# Reading a minibinder's interface with a DUF6883 protein

The target is a bacterial protein containing a DUF6883 domain.

Target sequence: MKLPNPDLALIPFEKLEGYSLNPNHSEGQHKAIVFQSALGIGLEEAEELRVALRQALKTEDAIPTNRNSYGQKYQIDFEMTRESRSAIIRSVWIIRQNEDFSRLITCYIT

The binder is a 65-residue minibinder with two helices joined by a loop.

Starting sequence: SLLKRIAFRLSIRLLLAAIRAYTEVKDENDTGDEPESEAHRRRKERAFRRISAAYYYFLYVIANQ

The target's site combines a helical stretch from Glu27 to Ala38, strand residues including Lys73, Arg90, Val92 and Tyr108, and nearby loops. All structures and binding outcomes here are computed, not measured. Each mutant is made from, and compared with, the incumbent, meaning the best design so far.

## L16Y

Q: Binder Leu16, in the first helix, rests against target Val34 and Ile109. How does L16Y affect the predicted favourability of binding?

A: It drops sharply, and the starting design remains the incumbent. No reliable bound structure emerges, but tyrosine may be too bulky here.

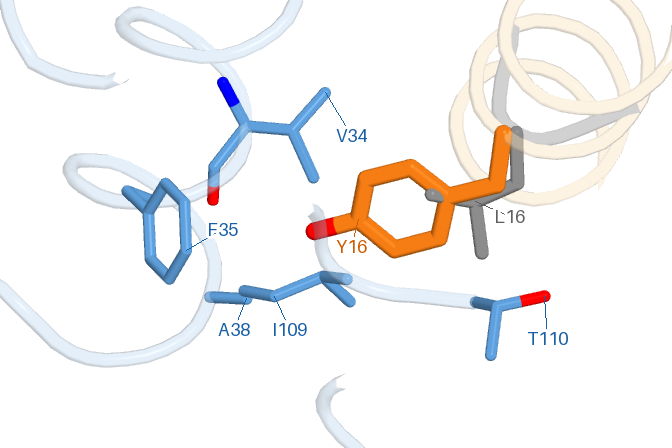
L16Y overlaid on the earlier pose, with the old side chain gray, the new one orange, and target residues including Val34 and Ile109 blue. In every panel, a dashed line is a polar contact in that particular model; some don't hold up in repeat predictions, and the text doesn't count them.

## I12R

Q: Binder Ile12, in the first helix, only grazes target Ser37. Is I12R harmful or helpful to the complex?

A: It is predicted to be very helpful, and this mutant becomes the incumbent. Arg12 hydrogen-bonds to the side chain and backbone of target Ser37 and touches Ala38, suggesting that a long hydrogen-bond donor suits this spot. Binder Tyr55 also gains a hydrogen bond to target Gln29, and binder Leu59 meets target Ile33.

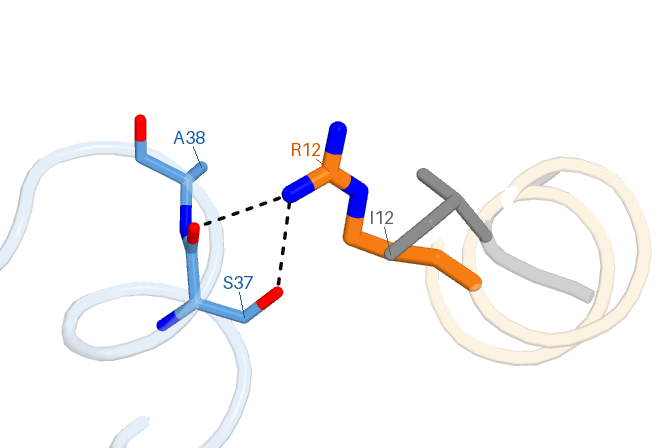
I12R beside target Ser37 and Ala38.

## K26V/F58Y

Q: Binder Lys26, in the first helix, forms a salt bridge with target Glu27, while Phe58, in the second, lies against target Ile33 and Ser37. What happens to binding with K26V/F58Y?

A: Predicted binding deteriorates greatly, so the incumbent stays. The mutant cannot be placed with confidence. Valine cannot form the salt bridge, although the added hydroxyl at position 58 could also contribute.

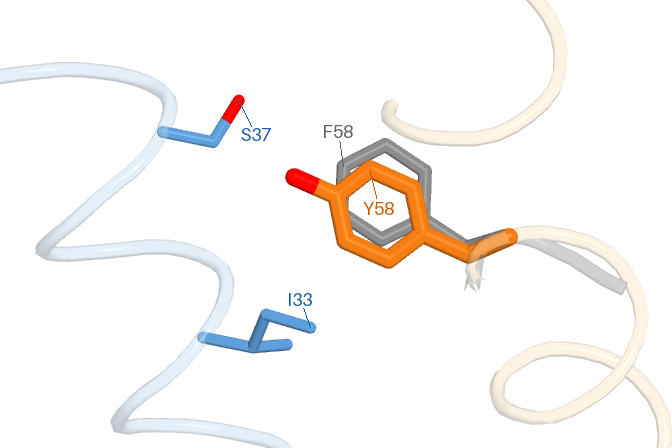
F58Y overlaid on the earlier pose, near target Ile33 and Ser37.

## D27L

Q: Binder Asp27, late in the first helix, has a salt bridge with target Lys73 and a backbone hydrogen bond to target Asn66. How does D27L affect the computed favourability of binding?

A: It goes up, and D27L joins I12R in the incumbent. Leu27 contacts target Val92, and its backbone hydrogen-bonds to target Lys73. Nonpolar contact here seems worth more than the charge pair.

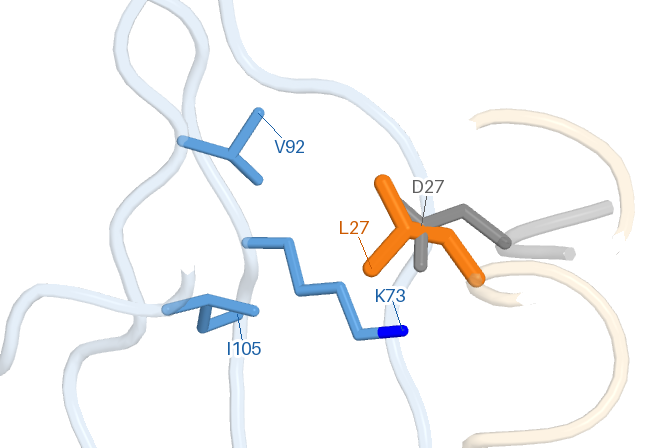
D27L among target Lys73, Val92 and Ile105.

## T23D

Q: Binder Thr23, in the first helix, hydrogen-bonds to target Lys31 and sits against Tyr108. Does T23D harm or help the complex?

A: It is predicted to do serious harm and is dropped. Asp23 forms a salt bridge with target Lys31 and still touches Tyr108. Stripping water from a carboxylate at this position probably costs more than the bridge repays.

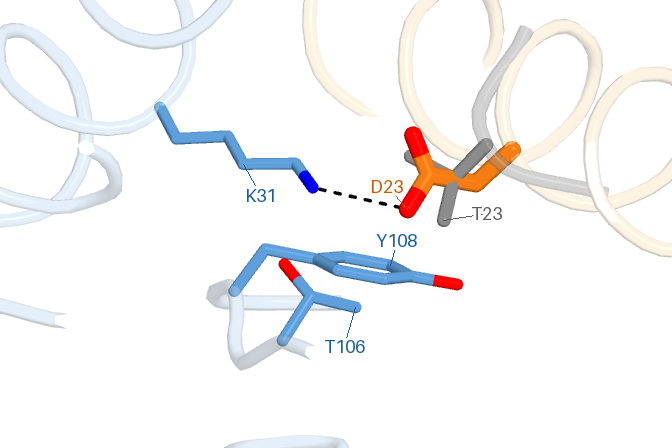
T23D with target Lys31, Thr106 and Tyr108.

## L16T/I51L

Q: Binder Leu16 touches target Val34 and Ile109, and Ile51, in the binder's second helix, touches target His30. What happens to binding with L16T/I51L?

A: Predicted binding improves, and both substitutions enter the incumbent. Thr16 meets target Thr110, while Leu51 stays against His30. Binder Arg12 and Ile19 gain packing with target Ser37 and Val34 respectively, and binder Phe48 leaves target Glu27. A smaller residue at 16 may let the helix settle, but neither substitution can be credited alone.

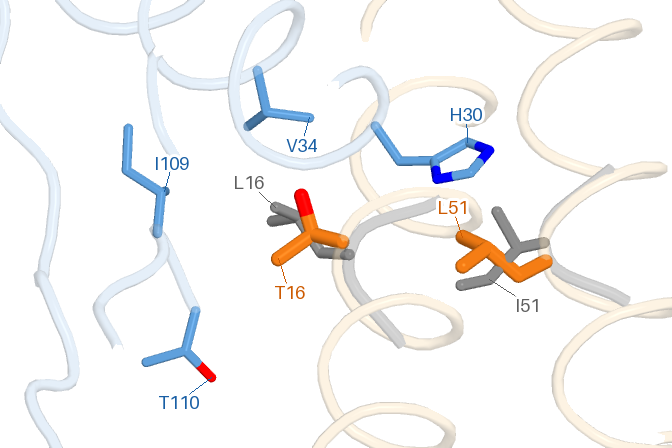
L16T/I51L with target His30, Val34, Ile109 and Thr110.

## R12E/L51F

Q: Binder Arg12 hydrogen-bonds to target Ser37 and touches Ala38, while binder Leu51 meets target His30. How does R12E/L51F affect the modelled favourability of binding?

A: It falls steeply, and the incumbent stands. Glu12 keeps only the bond to the target's Ser37 side chain, and Phe51 still meets His30. Among other shifts, binder Tyr22 loses target Glu27 and binder Ile19 loses target Tyr108. Glutamate's inability to donate hydrogen bonds, phenylalanine's bulk, or both may be responsible.

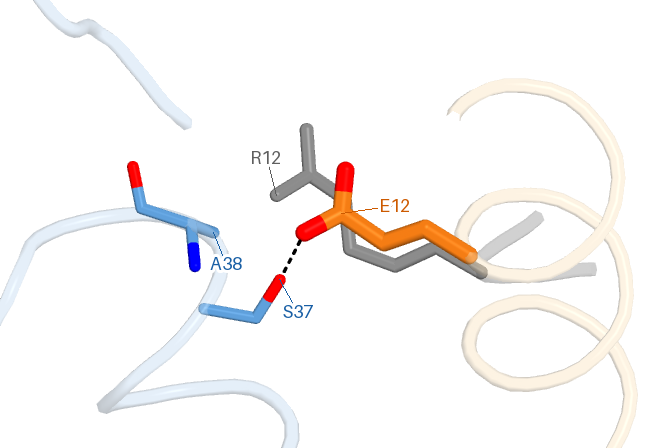
R12E beside target Ser37 and Ala38.

## G32V/Y55R

Q: Gly32, in the binder's loop, brushes target Ser69 and Tyr70, while Tyr55, in its second helix, covers target Gln29, His30 and Ile33. Is G32V/Y55R harmful or helpful?

A: The prediction is strongly harmful, so neither is kept. Val32 contacts target Tyr70, Arg55 hydrogen-bonds to Gln29 while touching His30 and Ile33, and binder Phe48 loses target His30. These contacts do not readily explain so large a drop. Glycine's flexibility or tyrosine's ring may matter.

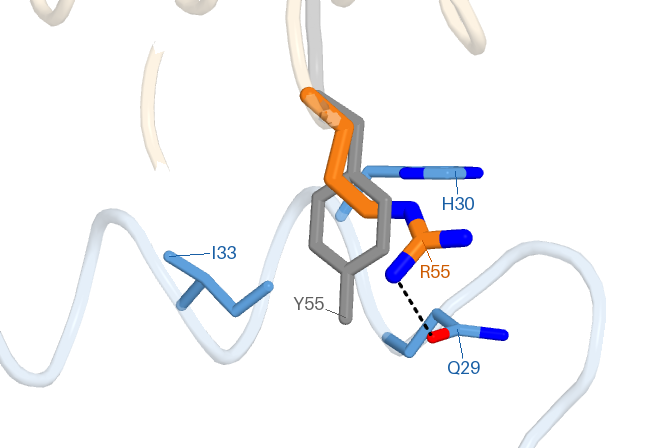
Y55R with target Gln29, His30 and Ile33.

## R13L/Y22R

Q: In the binder's first helix, Arg13 has no lasting target contact, while Tyr22 lies against target Glu27 and hydrogen-bonds to it. What happens to binding with R13L/Y22R?

A: Binding is expected to deteriorate severely, and the incumbent remains. No dependable pose emerges. Arginine may be a poor replacement for the ring even beside an acidic partner, though R13L could share the blame.

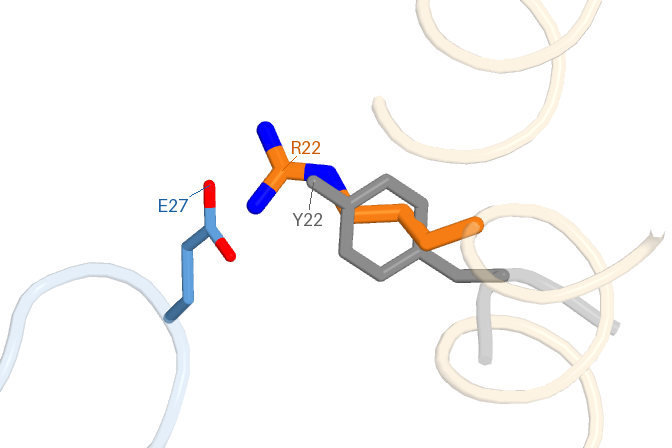
Y22R overlaid on the earlier pose, near target Glu27.

## T23M

Q: Binder Thr23 hydrogen-bonds to target Lys31 and touches Tyr108. How does T23M affect the predicted favourability of binding?

A: It is essentially unaffected, and threonine stays. Met23 lies against both target residues without the hydrogen bond, while contacts elsewhere come and go. That bond therefore looks replaceable by nonpolar packing, which supports charge as the problem with aspartate.

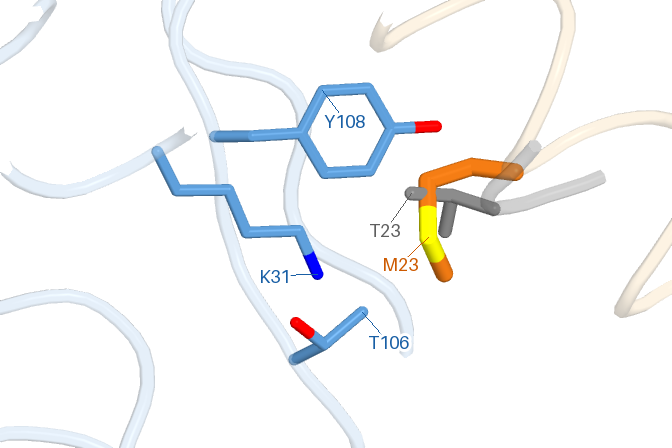
T23M with target Lys31, Thr106 and Tyr108.

## T31I

Q: Thr31, in the binder's loop, only skims target Asn68, Ser69 and Tyr70. Is T31I harmful or helpful to the complex?

A: Neither: it is predicted to be roughly neutral and is not kept. Ile31 makes only glancing contact with target Asn68 and Ser69, so it probably buries little extra surface.

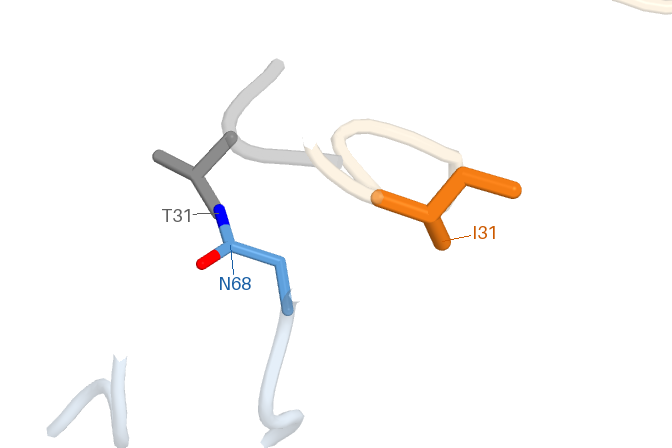
T31I near target Asn68, with the old binder overlaid on the new pose.

## T23Y/L51N

Q: Binder Thr23 engages target Lys31 and Tyr108, and binder Leu51 rests on target His30. What happens to binding with T23Y/L51N?

A: Computed binding deteriorates greatly, leaving the incumbent in place. Tyr23 hydrogen-bonds to target Tyr19 and Lys31 and touches Thr106 and Tyr108. However, Asn51 has no stable target contact, and binder Arg12 loses a hydrogen bond to target Ser37. Lost packing at 51, or displacement by the large ring at 23, may outweigh the gains.

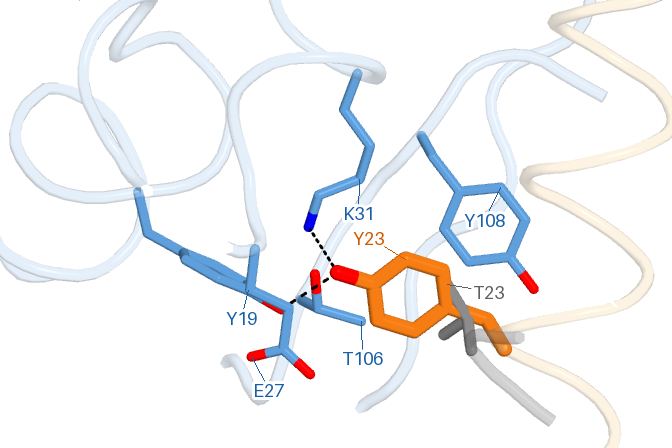
T23Y among target Tyr19, Lys31, Thr106 and Tyr108.

## F58K

Q: Binder Phe58 lies against target Ile33 and Ser37. How does F58K affect the modelled favourability of binding?

A: It goes down, so phenylalanine stays. Lys58 hardly reaches either residue, and binder Arg12 loses its hydrogen bonds to target Ser37. The ring may both cover this patch and help keep the arginine in position.

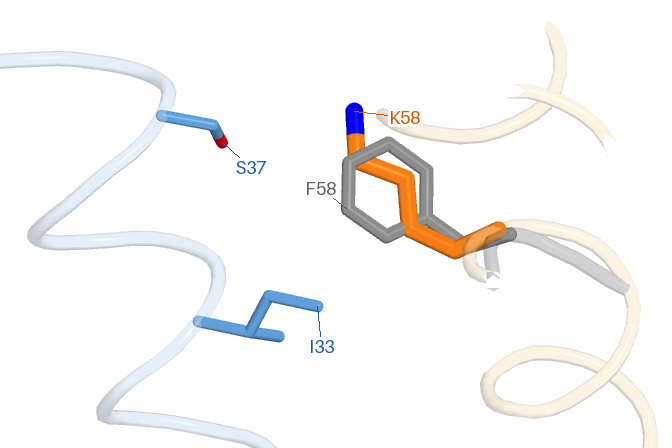
F58K beside target Ile33 and Ser37.

## Y22Q

Q: Binder Tyr22 meets target Glu27 through packing and a hydrogen bond. Does Y22Q harm or help the complex?

A: It is predicted to be very harmful and is discarded. There is no trustworthy pose to inspect. Glutamine, like arginine, can donate hydrogen bonds, so tyrosine's ring or particular geometry probably matters.

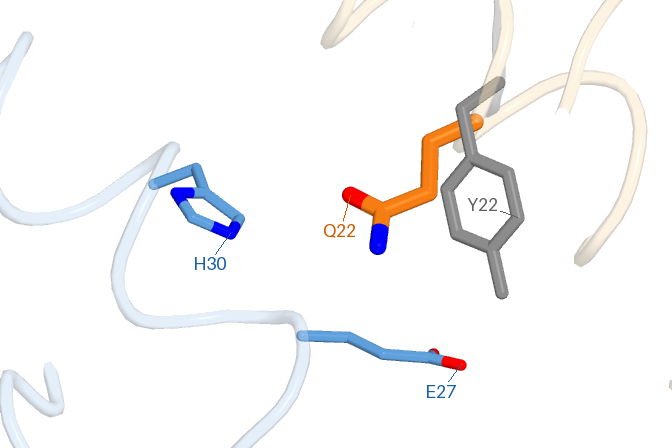
Y22Q near target Glu27 and His30.

## I19W

Q: Binder Ile19, in the first helix, nestles among target His30, Lys31, Val34 and Tyr108. What happens to binding with I19W?

A: Predicted binding deteriorates sharply, and the incumbent holds. The bound arrangement is uncertain, but tryptophan is probably too large for such an enclosed space.

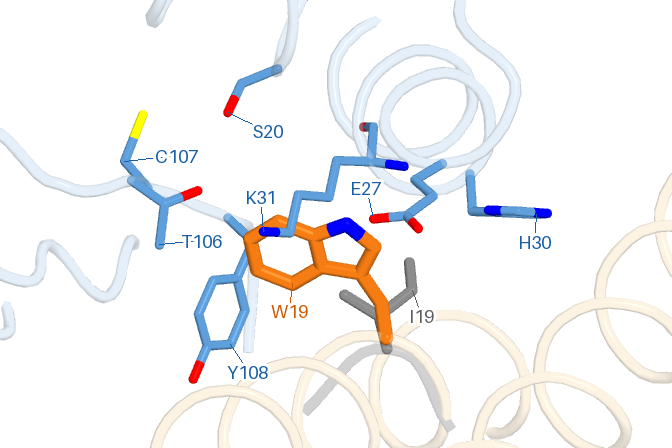
I19W overlaid on the earlier pose, among target residues including His30, Lys31 and Tyr108.

## E28K

Q: Binder Glu28, at the end of the first helix, makes only faint contact with target Asn66. How does E28K affect the computed favourability of binding?

A: It falls a long way, and glutamate stays. No convincing pose emerges, and the faint original contact does not explain the loss. Repulsion from nearby target Lys73 is one possibility.

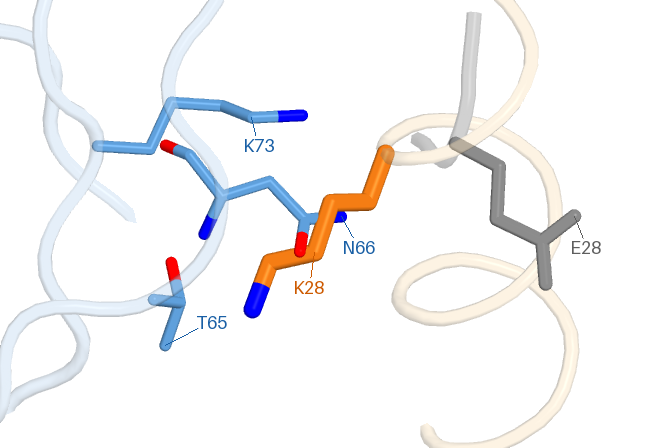
E28K overlaid on the earlier pose, near target Thr65, Asn66 and Lys73.

## T31H

Q: Binder Thr31 sits in the loop, lightly brushing target Asn68, Ser69 and Tyr70. Is T31H harmful or helpful?

A: Neither: the prediction is about level, and the incumbent is unchanged. His31 rests against target Asn68 and Tyr70, yet, as with isoleucine, the side chain here appears to matter little.

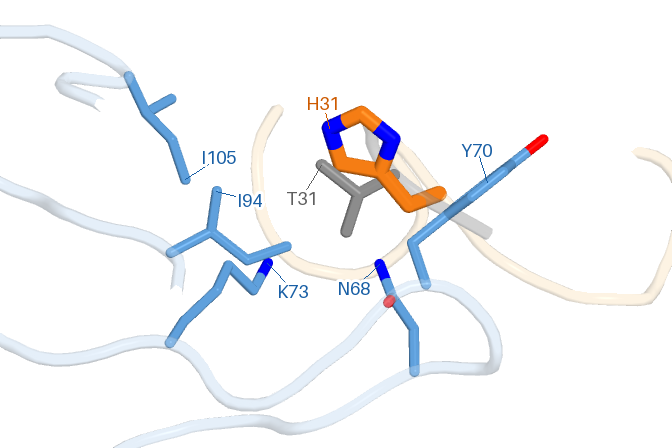
T31H with target residues including Asn68, Tyr70 and Lys73.

## The final design

The best design carries I12R/L16T/D27L/I51L and is predicted to bind far better than the starting design, with a confidently modelled interface.

Final sequence: SLLKRIAFRLSRRLLTAAIRAYTEVKLENDTGDEPESEAHRRRKERAFRRLSAAYYYFLYVIANQ

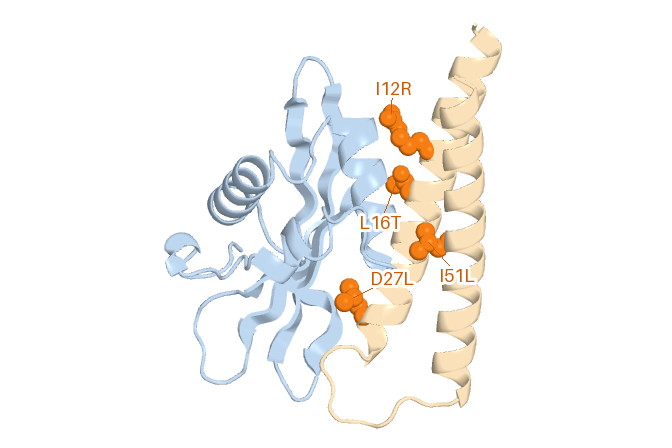
The final complex, with the target pale blue, the binder pale orange, and side chains that differ from the start as orange spheres.

## What this target wants from a binder

The predictions favour an interface carried mainly by the binder's first helix. They prefer arginine at 12 to hydrogen-bond with target Ser37, a compact nonpolar isoleucine at 19, tyrosine at 22 against target Glu27, and leucine at 27 against target Val92. Position 23 accepts uncharged threonine or methionine beside target Lys31 and Tyr108. The best design also has a small threonine at 16 and a lysine at 26 paired with target Glu27, though neither choice is isolated by a single substitution.

On the binder's second helix, the predictions favour nonpolar and aromatic cover for target His30 and Ile33, supplied by Phe48, Leu51, Tyr55 and Phe58. The evidence is most direct for Phe58. Binder loop position 31 is tolerant, with no evident gain from either alternative.

The predictions argue against large rings at binder positions 16 and 19, loss of the ring at 22, a negative charge at 23, and lysine at 28 or 58. They favour side chains whose size and polarity suit their surroundings over those that merely add a salt bridge or another contact.